The surface this binder covers is a broad β-sheet on the TATA-box-binding protein of Methanospirillum. Its strands expose valine, isoleucine, leucine and aromatic side chains, mixed with asparagines and threonines, while charged residues lie around the edges.

The target sequence is: MIITNIVASGDLHQSVDLDTLRSLGSIYIYNTEKYHGGYILLSSCKATVYRSGKYIFTGLKNPDILIETWKEFISLLTSYVNTSLAESPIIRNIVILENYGEKINLTHMCNSASMENVEYEPEQFPGLIYRMKHGTALIFSSGKIVIAGVKSIDEAKDSYANLKSILDTM

The starting design, a 67-residue minibinder, is: GLSLPERFRARLERIKNAPKKTEDKAVEIFSIISTIEAIIKVVDDEEKKKLKPVLKEAEDLFKKFRV

The predicted pose of the binder on its target:
Amino acid sequence: MIITNIVASGDLHQSVDLDTLRSLGSIYIYNTEKYHGGYILLSSCKATVYRSGKYIFTGLKNPDILIETWKEFISLLTSYVNTSLAESPIIRNIVILENYGEKINLTHMCNSASMENVEYEPEQFPGLIYRMKHGTALIFSSGKIVIAGVKSIDEAKDSYANLKSILDTM
Amino acid sequence: GLSLPERFRARLERIKNAPKKTEDKAVEIFSIISTIEAIIKVVDDEEKKKLKPVLKEAEDLFKKFRV
Repeated sequence: MIITNIVASGDLHQSVDLDTLRSLGSIYIYNTEKYHGGYILLSSCKATVYRSGKYIFTGLKNPDILIETWKEFISLLTSYVNTSLAESPIIRNIVILENYGEKINLTHMCNSASMENVEYEPEQFPGLIYRMKHGTALIFSSGKIVIAGVKSIDEAKDSYANLKSILDTM
Repeated sequence: GLSLPERFRARLERIKNAPKKTEDKAVEIFSIISTIEAIIKVVDDEEKKKLKPVLKEAEDLFKKFRV
């Protein structure tokens, strides 16, 4: 399992003056003509902060450091914003790459009577699309699998385990 | 049916026009960006060429809404 990206979001519950954050210097990008939020470079990801106090973390690759990353973010903001009511972030999306380890017959998988919520139109896209209880899998004949739309590593593991069980019985 | 690039374009248009706050739209768009980036790592060059313009469109839209 390779985690390619984590999207998380939260709320400071305070209005943010995005111009005052320019004092953060080179880690801060804010273009008032094009954007309504400020962009902060953190050690392990990128943050966007909005005037409303809402914020988004993008590009994180390890969920185990989410709270540490949030603490870094808060420590940067606390000189400019009252952070006492800030909510820690919630994971909104995890994208993973998995490898089944052998080729997959996508036509056979698509024709299986046990498969529902499957879309396979190889003239449009070479992968098979499988909608699961948790997230969506894009499955390729090479054995490579993309799972997106899961909100935890446990959901990702559960979704892959179910998919692998189906593939093993083909 | 629609190709995967066409499906992503349709979803981006729906998000753009949705009655949602800018911040909520930005989260949805970045989730699409992340998905396309993962797909590009596993498809051949022909599919990469079809998906890269859609990725660029999503990135441009995200910049518009991340502020």

The binder lays its second helix across the sheet, with further contacts from the first and third helices and the C-terminal tail. All structures and outcomes described here are computed predictions about the interface, not measurements. Each trial makes one or more substitutions in the working design, meaning the best one so far, and is compared with it.

## Trial 1: Helix 2 and the tail

What does V27I+K41L+R66L+V67T do to the starting design? It is expected to reduce affinity and is set aside. Beforehand, binder V27 rests against target I56 and R92, binder K41 against target L97, and binder V67 against target H36, while R66 has no stable partner. The variant cannot be placed reliably on the target, so its contacts offer no explanation.

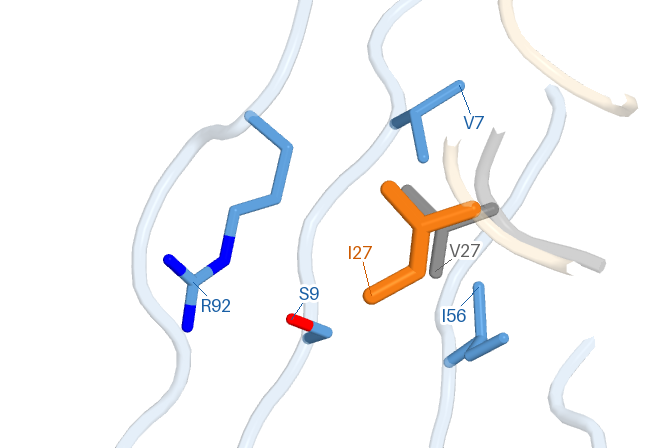
V27I is shown near target V7, S9, I56 and R92, with the old side chain gray, the new one orange and the target's residues blue. Each close-up shows one of several predicted models, with close polar atoms joined by dashes; the discussion ignores those that don't recur across predictions.

## Trial 2: Tryptophan at 34

How does S34W fare in the middle of helix 2? The calculation disfavors it, and serine stays. That serine hydrogen-bonds to target N5 and lies against it. The variant's binding position is uncertain, but a reasonable inference is that the indole ring needs more room than exists between helix and sheet.

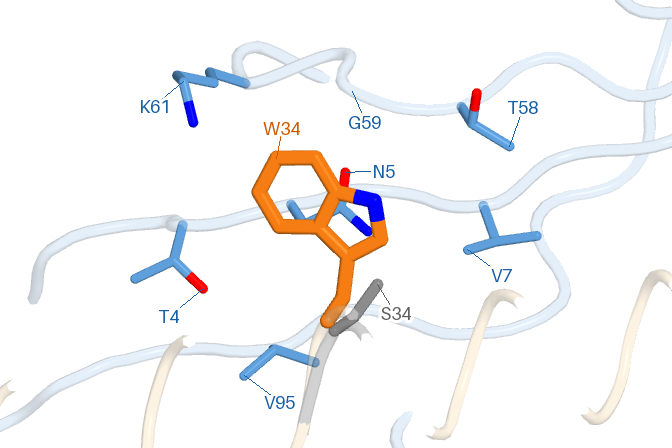
S34W is overlaid on the earlier design's pose, near target N5, V7, T58 and V95.

## Trial 3: Four nonpolar positions

What follows from L2I+L4I+F30Y+A38F? The predicted effect is negative, leaving the working design unchanged. In that design, binder L2 grazes target E121 and Q124, and binder L4, F30 and A38 cover nonpolar patches at target F125, V7/T58 and V146, respectively. Reshaping them together may spoil the fit, but no dependable arrangement emerges for the variant, and no single substitution can be blamed.

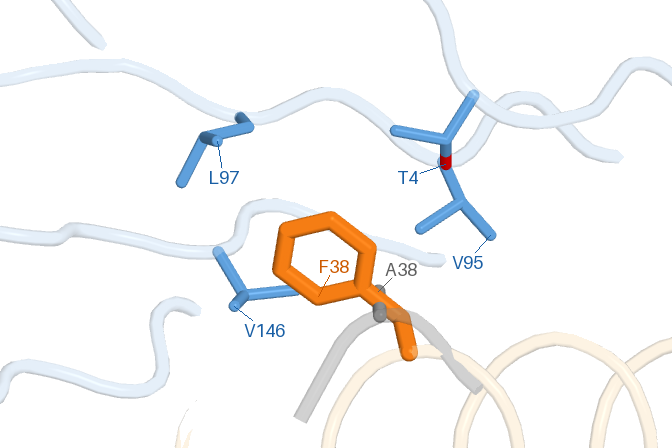
A38F is shown with target T4, V95, L97 and V146.

## Trial 4: Glycine at 34

What if S34G removes the side chain altogether? This variant is predicted to bind more tightly and becomes the working design. Glycine gives up the hydrogen bond to target N5 and only brushes N5 and V95, while binder F30 gains contact with target I56. Although glycine usually costs a helix some stability, here it may let the helix settle better onto the sheet.

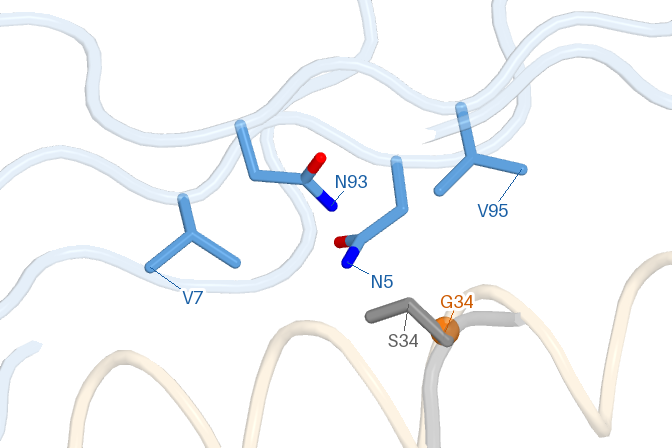
S34G is shown with target N5, V7, N93 and V95.

## Trial 5: A hydroxyl in the tail

Does F65Y change the outlook? It is predicted to destabilize the complex and is dropped. Phenylalanine lightly touches target H36 and Y50, whereas tyrosine keeps only the faint Y50 contact. Binder F30 also loses target I56, which hints at altered seating, but the local contacts explain little.

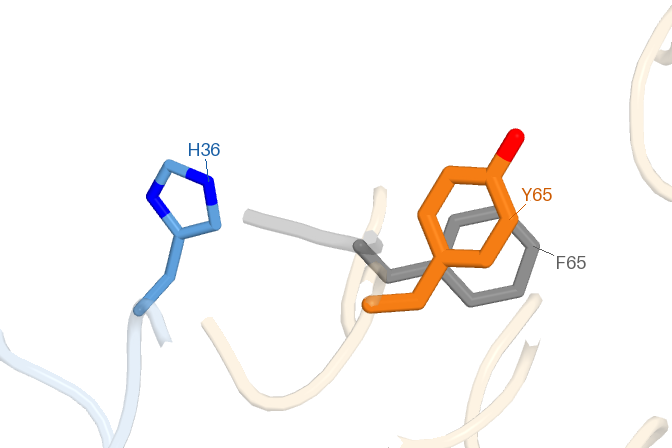
F65Y appears beside target H36.

## Trial 6: Glutamine at 7

What does R7Q do in helix 1? The variant is predicted to bind more weakly, so arginine remains. Arginine forms a salt bridge with target E119 and lies against target I129, though it also sits near the like charge of target R131. Glutamine offers just a hydrogen bond to E119. Escaping the repulsion apparently does not repay the lost charge pairing and packing.

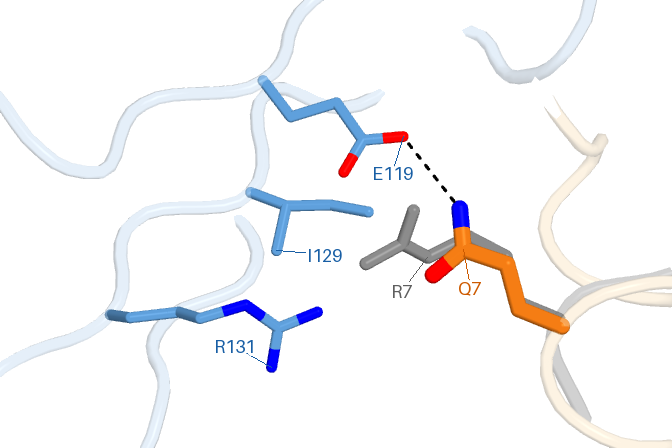
R7Q is shown with target E119, I129 and R131.

## Trial 7: Leucine at 30

How does F30L, exchanging a ring for a branched chain in helix 2, turn out? It is expected to enhance affinity greatly and is carried forward. Both side chains contact target V7, I56 and T58, so new partners do not account for the gain. Leucine probably fits the same patch with less crowding, and it is also a good helix former.

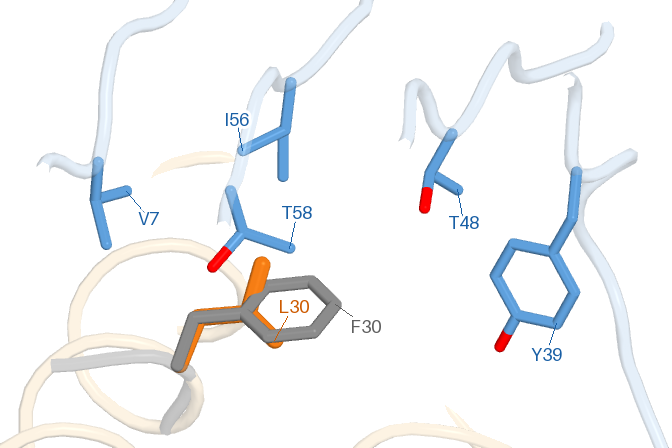
F30L is shown with target V7, Y39, T48, I56 and T58.

## Trial 8: Helices 2 and 3

What comes of E23D+L30N+A38F+F62K? The calculation strongly disfavors the set, and none of it is kept. The binder shifts position. Its N30 retains target T58 but loses V7 and I56, and its K62 lacks phenylalanine's contacts with target Y39 and T48.

There are gains too: binder F38 reaches target T4, V95 and L97, and binder D23 hydrogen-bonds to target S52 as binder D24 takes over the salt bridge to target K54. The lost nonpolar packing may outweigh these, though the four effects cannot be separated.

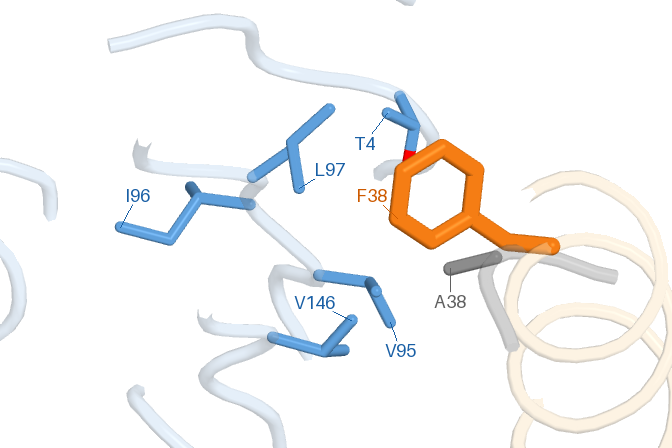
A38F appears among target T4, V95, I96, L97 and V146.

## Trial 9: Histidines and a methionine

Where does G1H+R7H+K41H+K63M lead? Its predicted effect is negative, and the working design stands. Binder H1 gains a hydrogen bond to target E121, H41 removes a positive charge near target K61, and M63 preserves contact with target Y35. However, binder H7 loses the salt bridge to target E119, and binder V67 loses a backbone hydrogen bond to target S52. The salt bridge is a plausible cause, given R7Q, but is not isolated here.

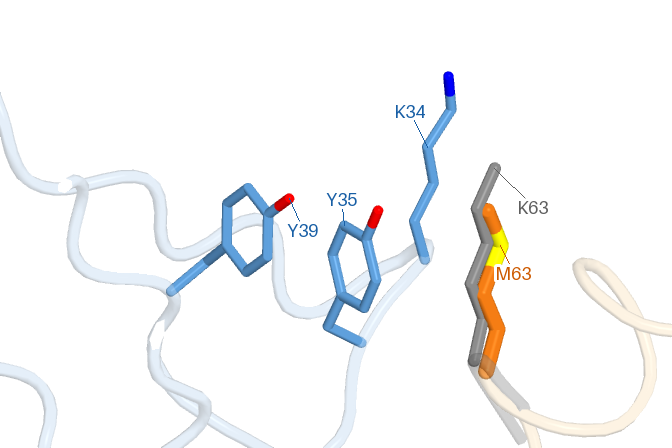
K63M is shown with target K34, Y35 and Y39.

## Trial 10: Phenylalanine at 34

What happens when G34F puts a ring in place of glycine? The substitution is expected to reduce affinity, so glycine stays. The ring does lie against target N5, V7 and T58, and binder S31 gains a hydrogen bond to target N93. Yet binder F62 comes away from target Y39 and T48. As the other variants at 34 suggest, bulk here may disturb how the rest of the binder sits.

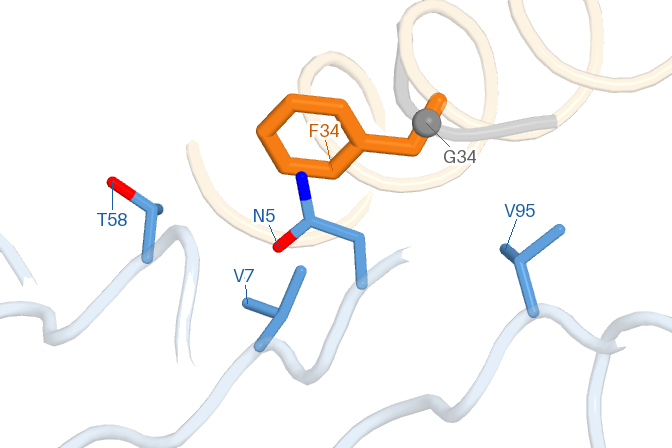
G34F is shown with target N5, V7, T58 and V95.

## Trial 11: A charge at 26

How does A26E in helix 2 compare? It is predicted to destabilize the complex and is not adopted. Alanine only skims target Y50 and I56, while glutamate presses against Y50 and hydrogen-bonds to it. Meanwhile, the binder's tail loses hydrogen bonds to target H36 and S52, and binder F62 loses target T48. The longer side chain may make its bond at the cost of displacing its neighbors.

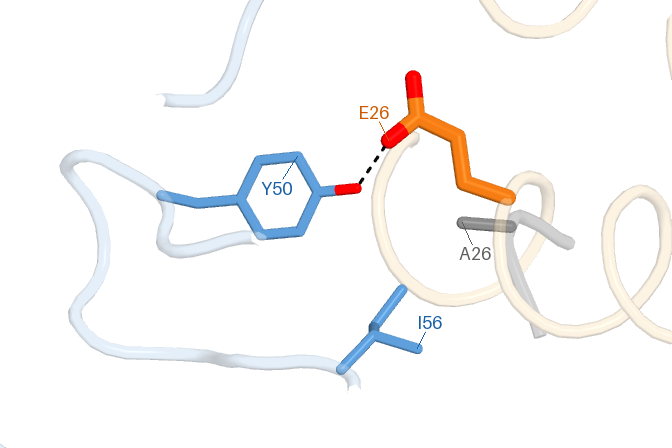
A26E appears beside target Y50 and I56.

## Trial 12: A ring in helix 1

Does L4F make a difference? Predicted affinity is about the same, and leucine is retained. Phenylalanine keeps the contacts with target F125 and L138 and adds I129, while binder K41 picks up target L97. Since binder R7 loses its own contact with I129, the packing may be mostly redistributed.

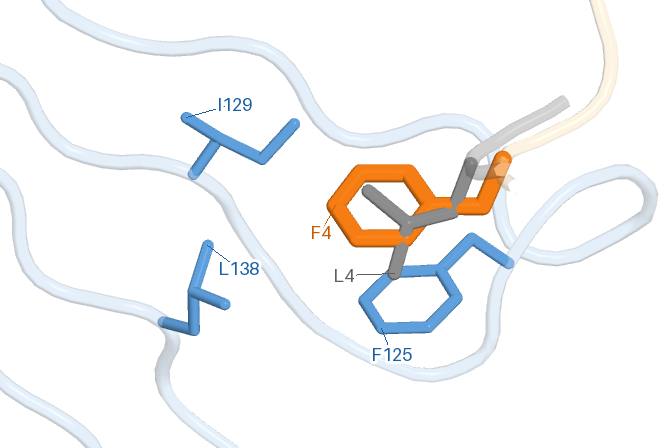
L4F is shown with target F125, I129 and L138.

## Trial 13: Four polar positions

What is the result of E23P+S31I+E47Q+K64N? The combination is predicted to stabilize the complex, and all four enter the working design. Binder P23 trades a salt bridge with target K54 for packing against Y50 and K54, near the start of helix 2, where proline is generally tolerated. Binder I31 keeps target N93 and adds V7.

Binder Q47 still meets target P126, and N64 only grazes target K34. With binder T22 and A26 also reaching target Y50, better coverage of that ring may contribute, but the credit belongs to the set.

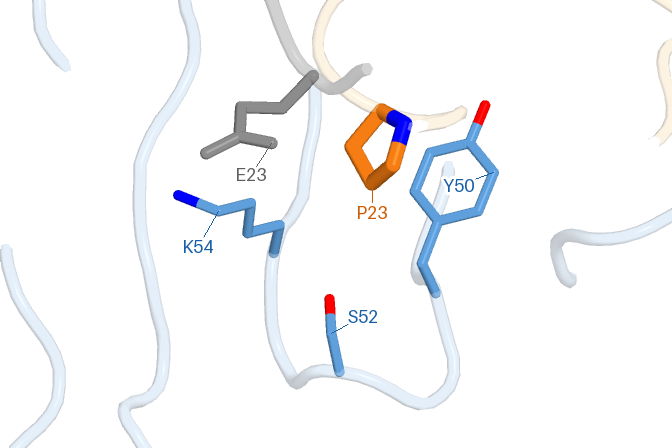
E23P is shown with target Y50, S52 and K54.

## Trial 14: Helix and loop positions

How does V27I+I31Q+V43M+V67Y perform? The variant is predicted to bind more weakly and is discarded. Binder I27 keeps valine's partners, Q31 loses target V7, and M43 exchanges target F140 for P126. Binder Y67 now lies against target Y50 and K54, while binder T22, P23 and A26 all lose Y50. The tail may compete with helix 2 for that ring, offsetting new contacts farther along the helix.

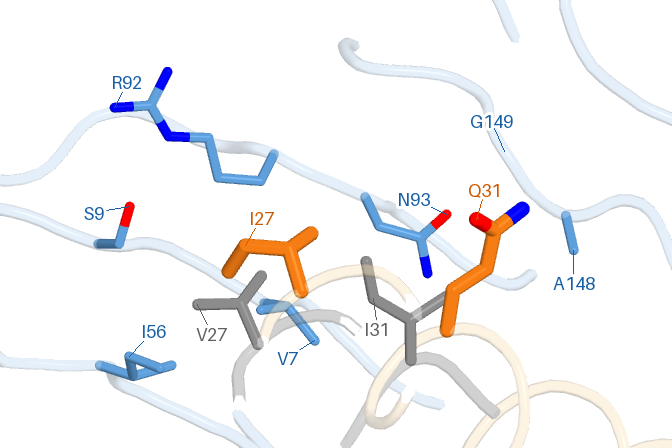
V27I+I31Q is shown with target residues including V7, I56, R92 and N93.

## Trial 15: Leucine at 62

What does F62L do in helix 3? The calculation finds little difference, so phenylalanine stays. Leucine gives up the contact with target Y39 and binder A26 loses target Y50, but binder D24 gains a salt bridge to target K54. These changes may cancel, or the ring may contribute little to begin with.

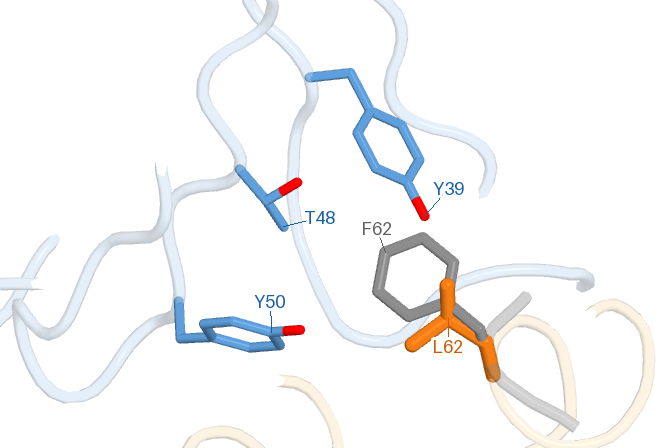
F62L is shown with target Y39, T48 and Y50.

## Trial 16: Three reversions and a leucine

What if P23E+I31S+N64K+F65L restores three starting residues alongside a new one? The predicted effect is roughly neutral, and the working design is unchanged. Binder E23 regains its salt bridge to target K54 as helix 2 loses its packing against target Y50. Target V7 passes from binder position 31 to L30, and binder L65 lacks the earlier backbone hydrogen bond to target H36. These may be comparable ways to cover the site, although F65L prevents a clean reading of the reversions.

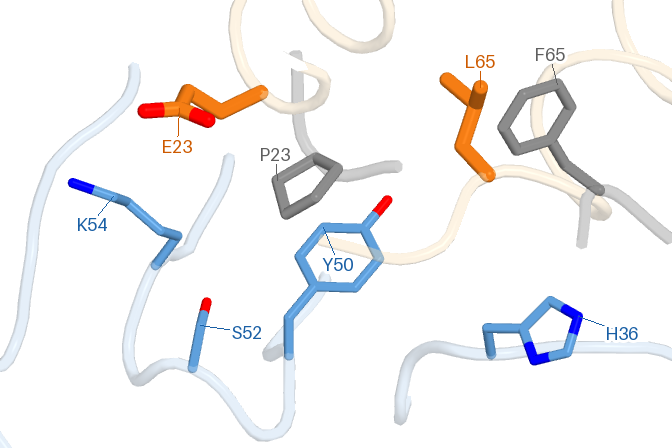
P23E+F65L is shown with target H36, Y50, S52 and K54.

## Trial 17: Proline in the tail

Which way does F65P go? It is favored by the calculation and joins the working design. Position 65 loses its backbone hydrogen bond to target H36 and has no lasting target contact, but binder K63 now bonds to H36, backbone to backbone. Proline restricts the chain's motion, so it may help by holding the tail in a suitable shape.

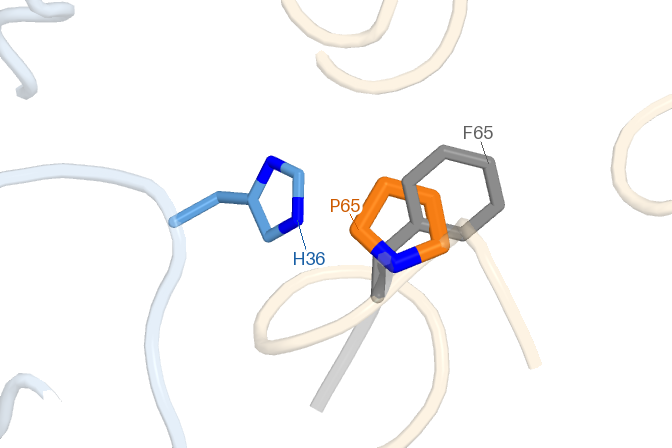
F65P appears beside target H36.

## Trial 18: Lysine at 7

How does R7K compare with the working design? It is expected to leave affinity essentially unchanged, and arginine is kept. Lysine preserves the salt bridge to target E119, although it comes near the positive target R131. Together with R7Q, this suggests that the charge matters more than which side chain carries it.

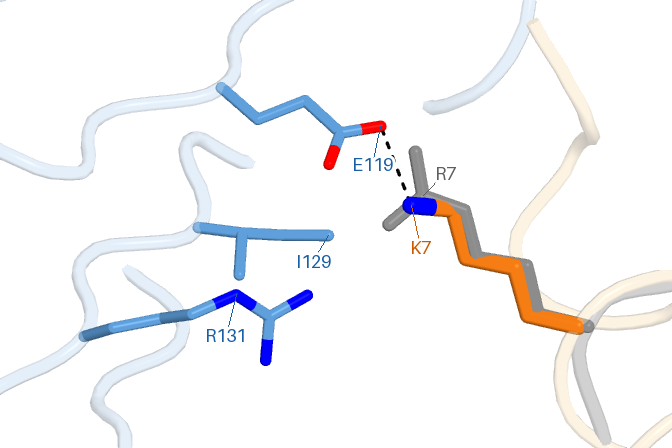
R7K is shown with target E119, I129 and R131.

## Trial 19: Valine at 22

What does T22V, swapping a hydroxyl for a methyl in helix 2, bring? The complex is predicted to be about as stable as before, so threonine remains. Valine loses the hydrogen bond to target H36 but still rests against H36 and Y50. The similar branched shape seems sufficient.

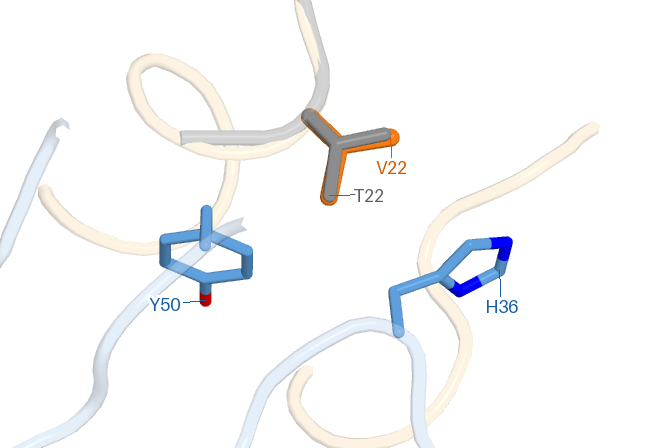
T22V is shown with target H36 and Y50.

## The resulting design

The best design overall comes from trial 17. It carries E23P+F30L+S31I+S34G+E47Q+K64N+F65P and is predicted to bind much more tightly than the starting design, with a confidently modelled interface.

Its sequence is: GLSLPERFRARLERIKNAPKKTPDKAVEILIIIGTIEAIIKVVDDEQKKKLKPVLKEAEDLFKNPRV

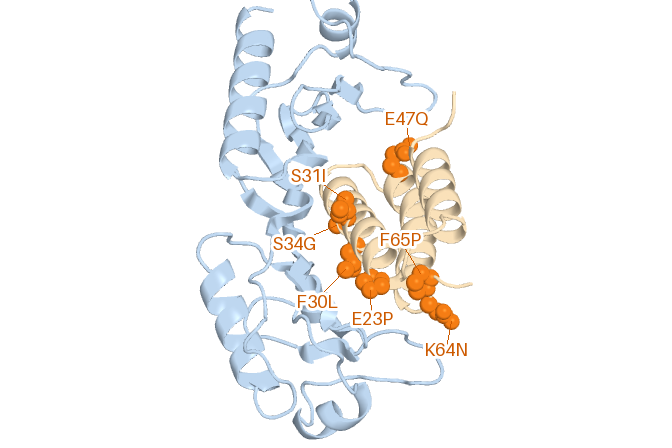
The whole final complex shows the target in pale blue and the binder in pale orange, with side chains that differ from the start as orange spheres.

## What this target wants from a binder

The predictions favor a helix lying close to the sheet, with moderately sized nonpolar side chains. The clearest preferences are leucine at binder position 30, over target V7, I56 and T58, and glycine at binder position 34. Binder V27 and I31 extend this central patch, while L4, I39, V42 and V43 cover the region around target F125, L138 and F140, although most of these are not tested individually.

At the edges, the calculation favors a positive charge at binder position 7, either arginine or lysine, opposite target E119. Compact binder residues at 22, 23 and 26 cover target Y50, and binder D24 pairs with target K54. Proline is favored at binder position 65, perhaps because it helps the nearby backbone meet target H36.

The predictions argue against bulk at binder position 34, a return to phenylalanine at 30, loss of the charge at 7, glutamate at 26 and tyrosine at 65. Asparagine at 30 and phenylalanine at 38 are suspect too, but appear only in disfavored combinations. Above all, the predictions caution against adding a local contact that pulls other parts of the binder off the target.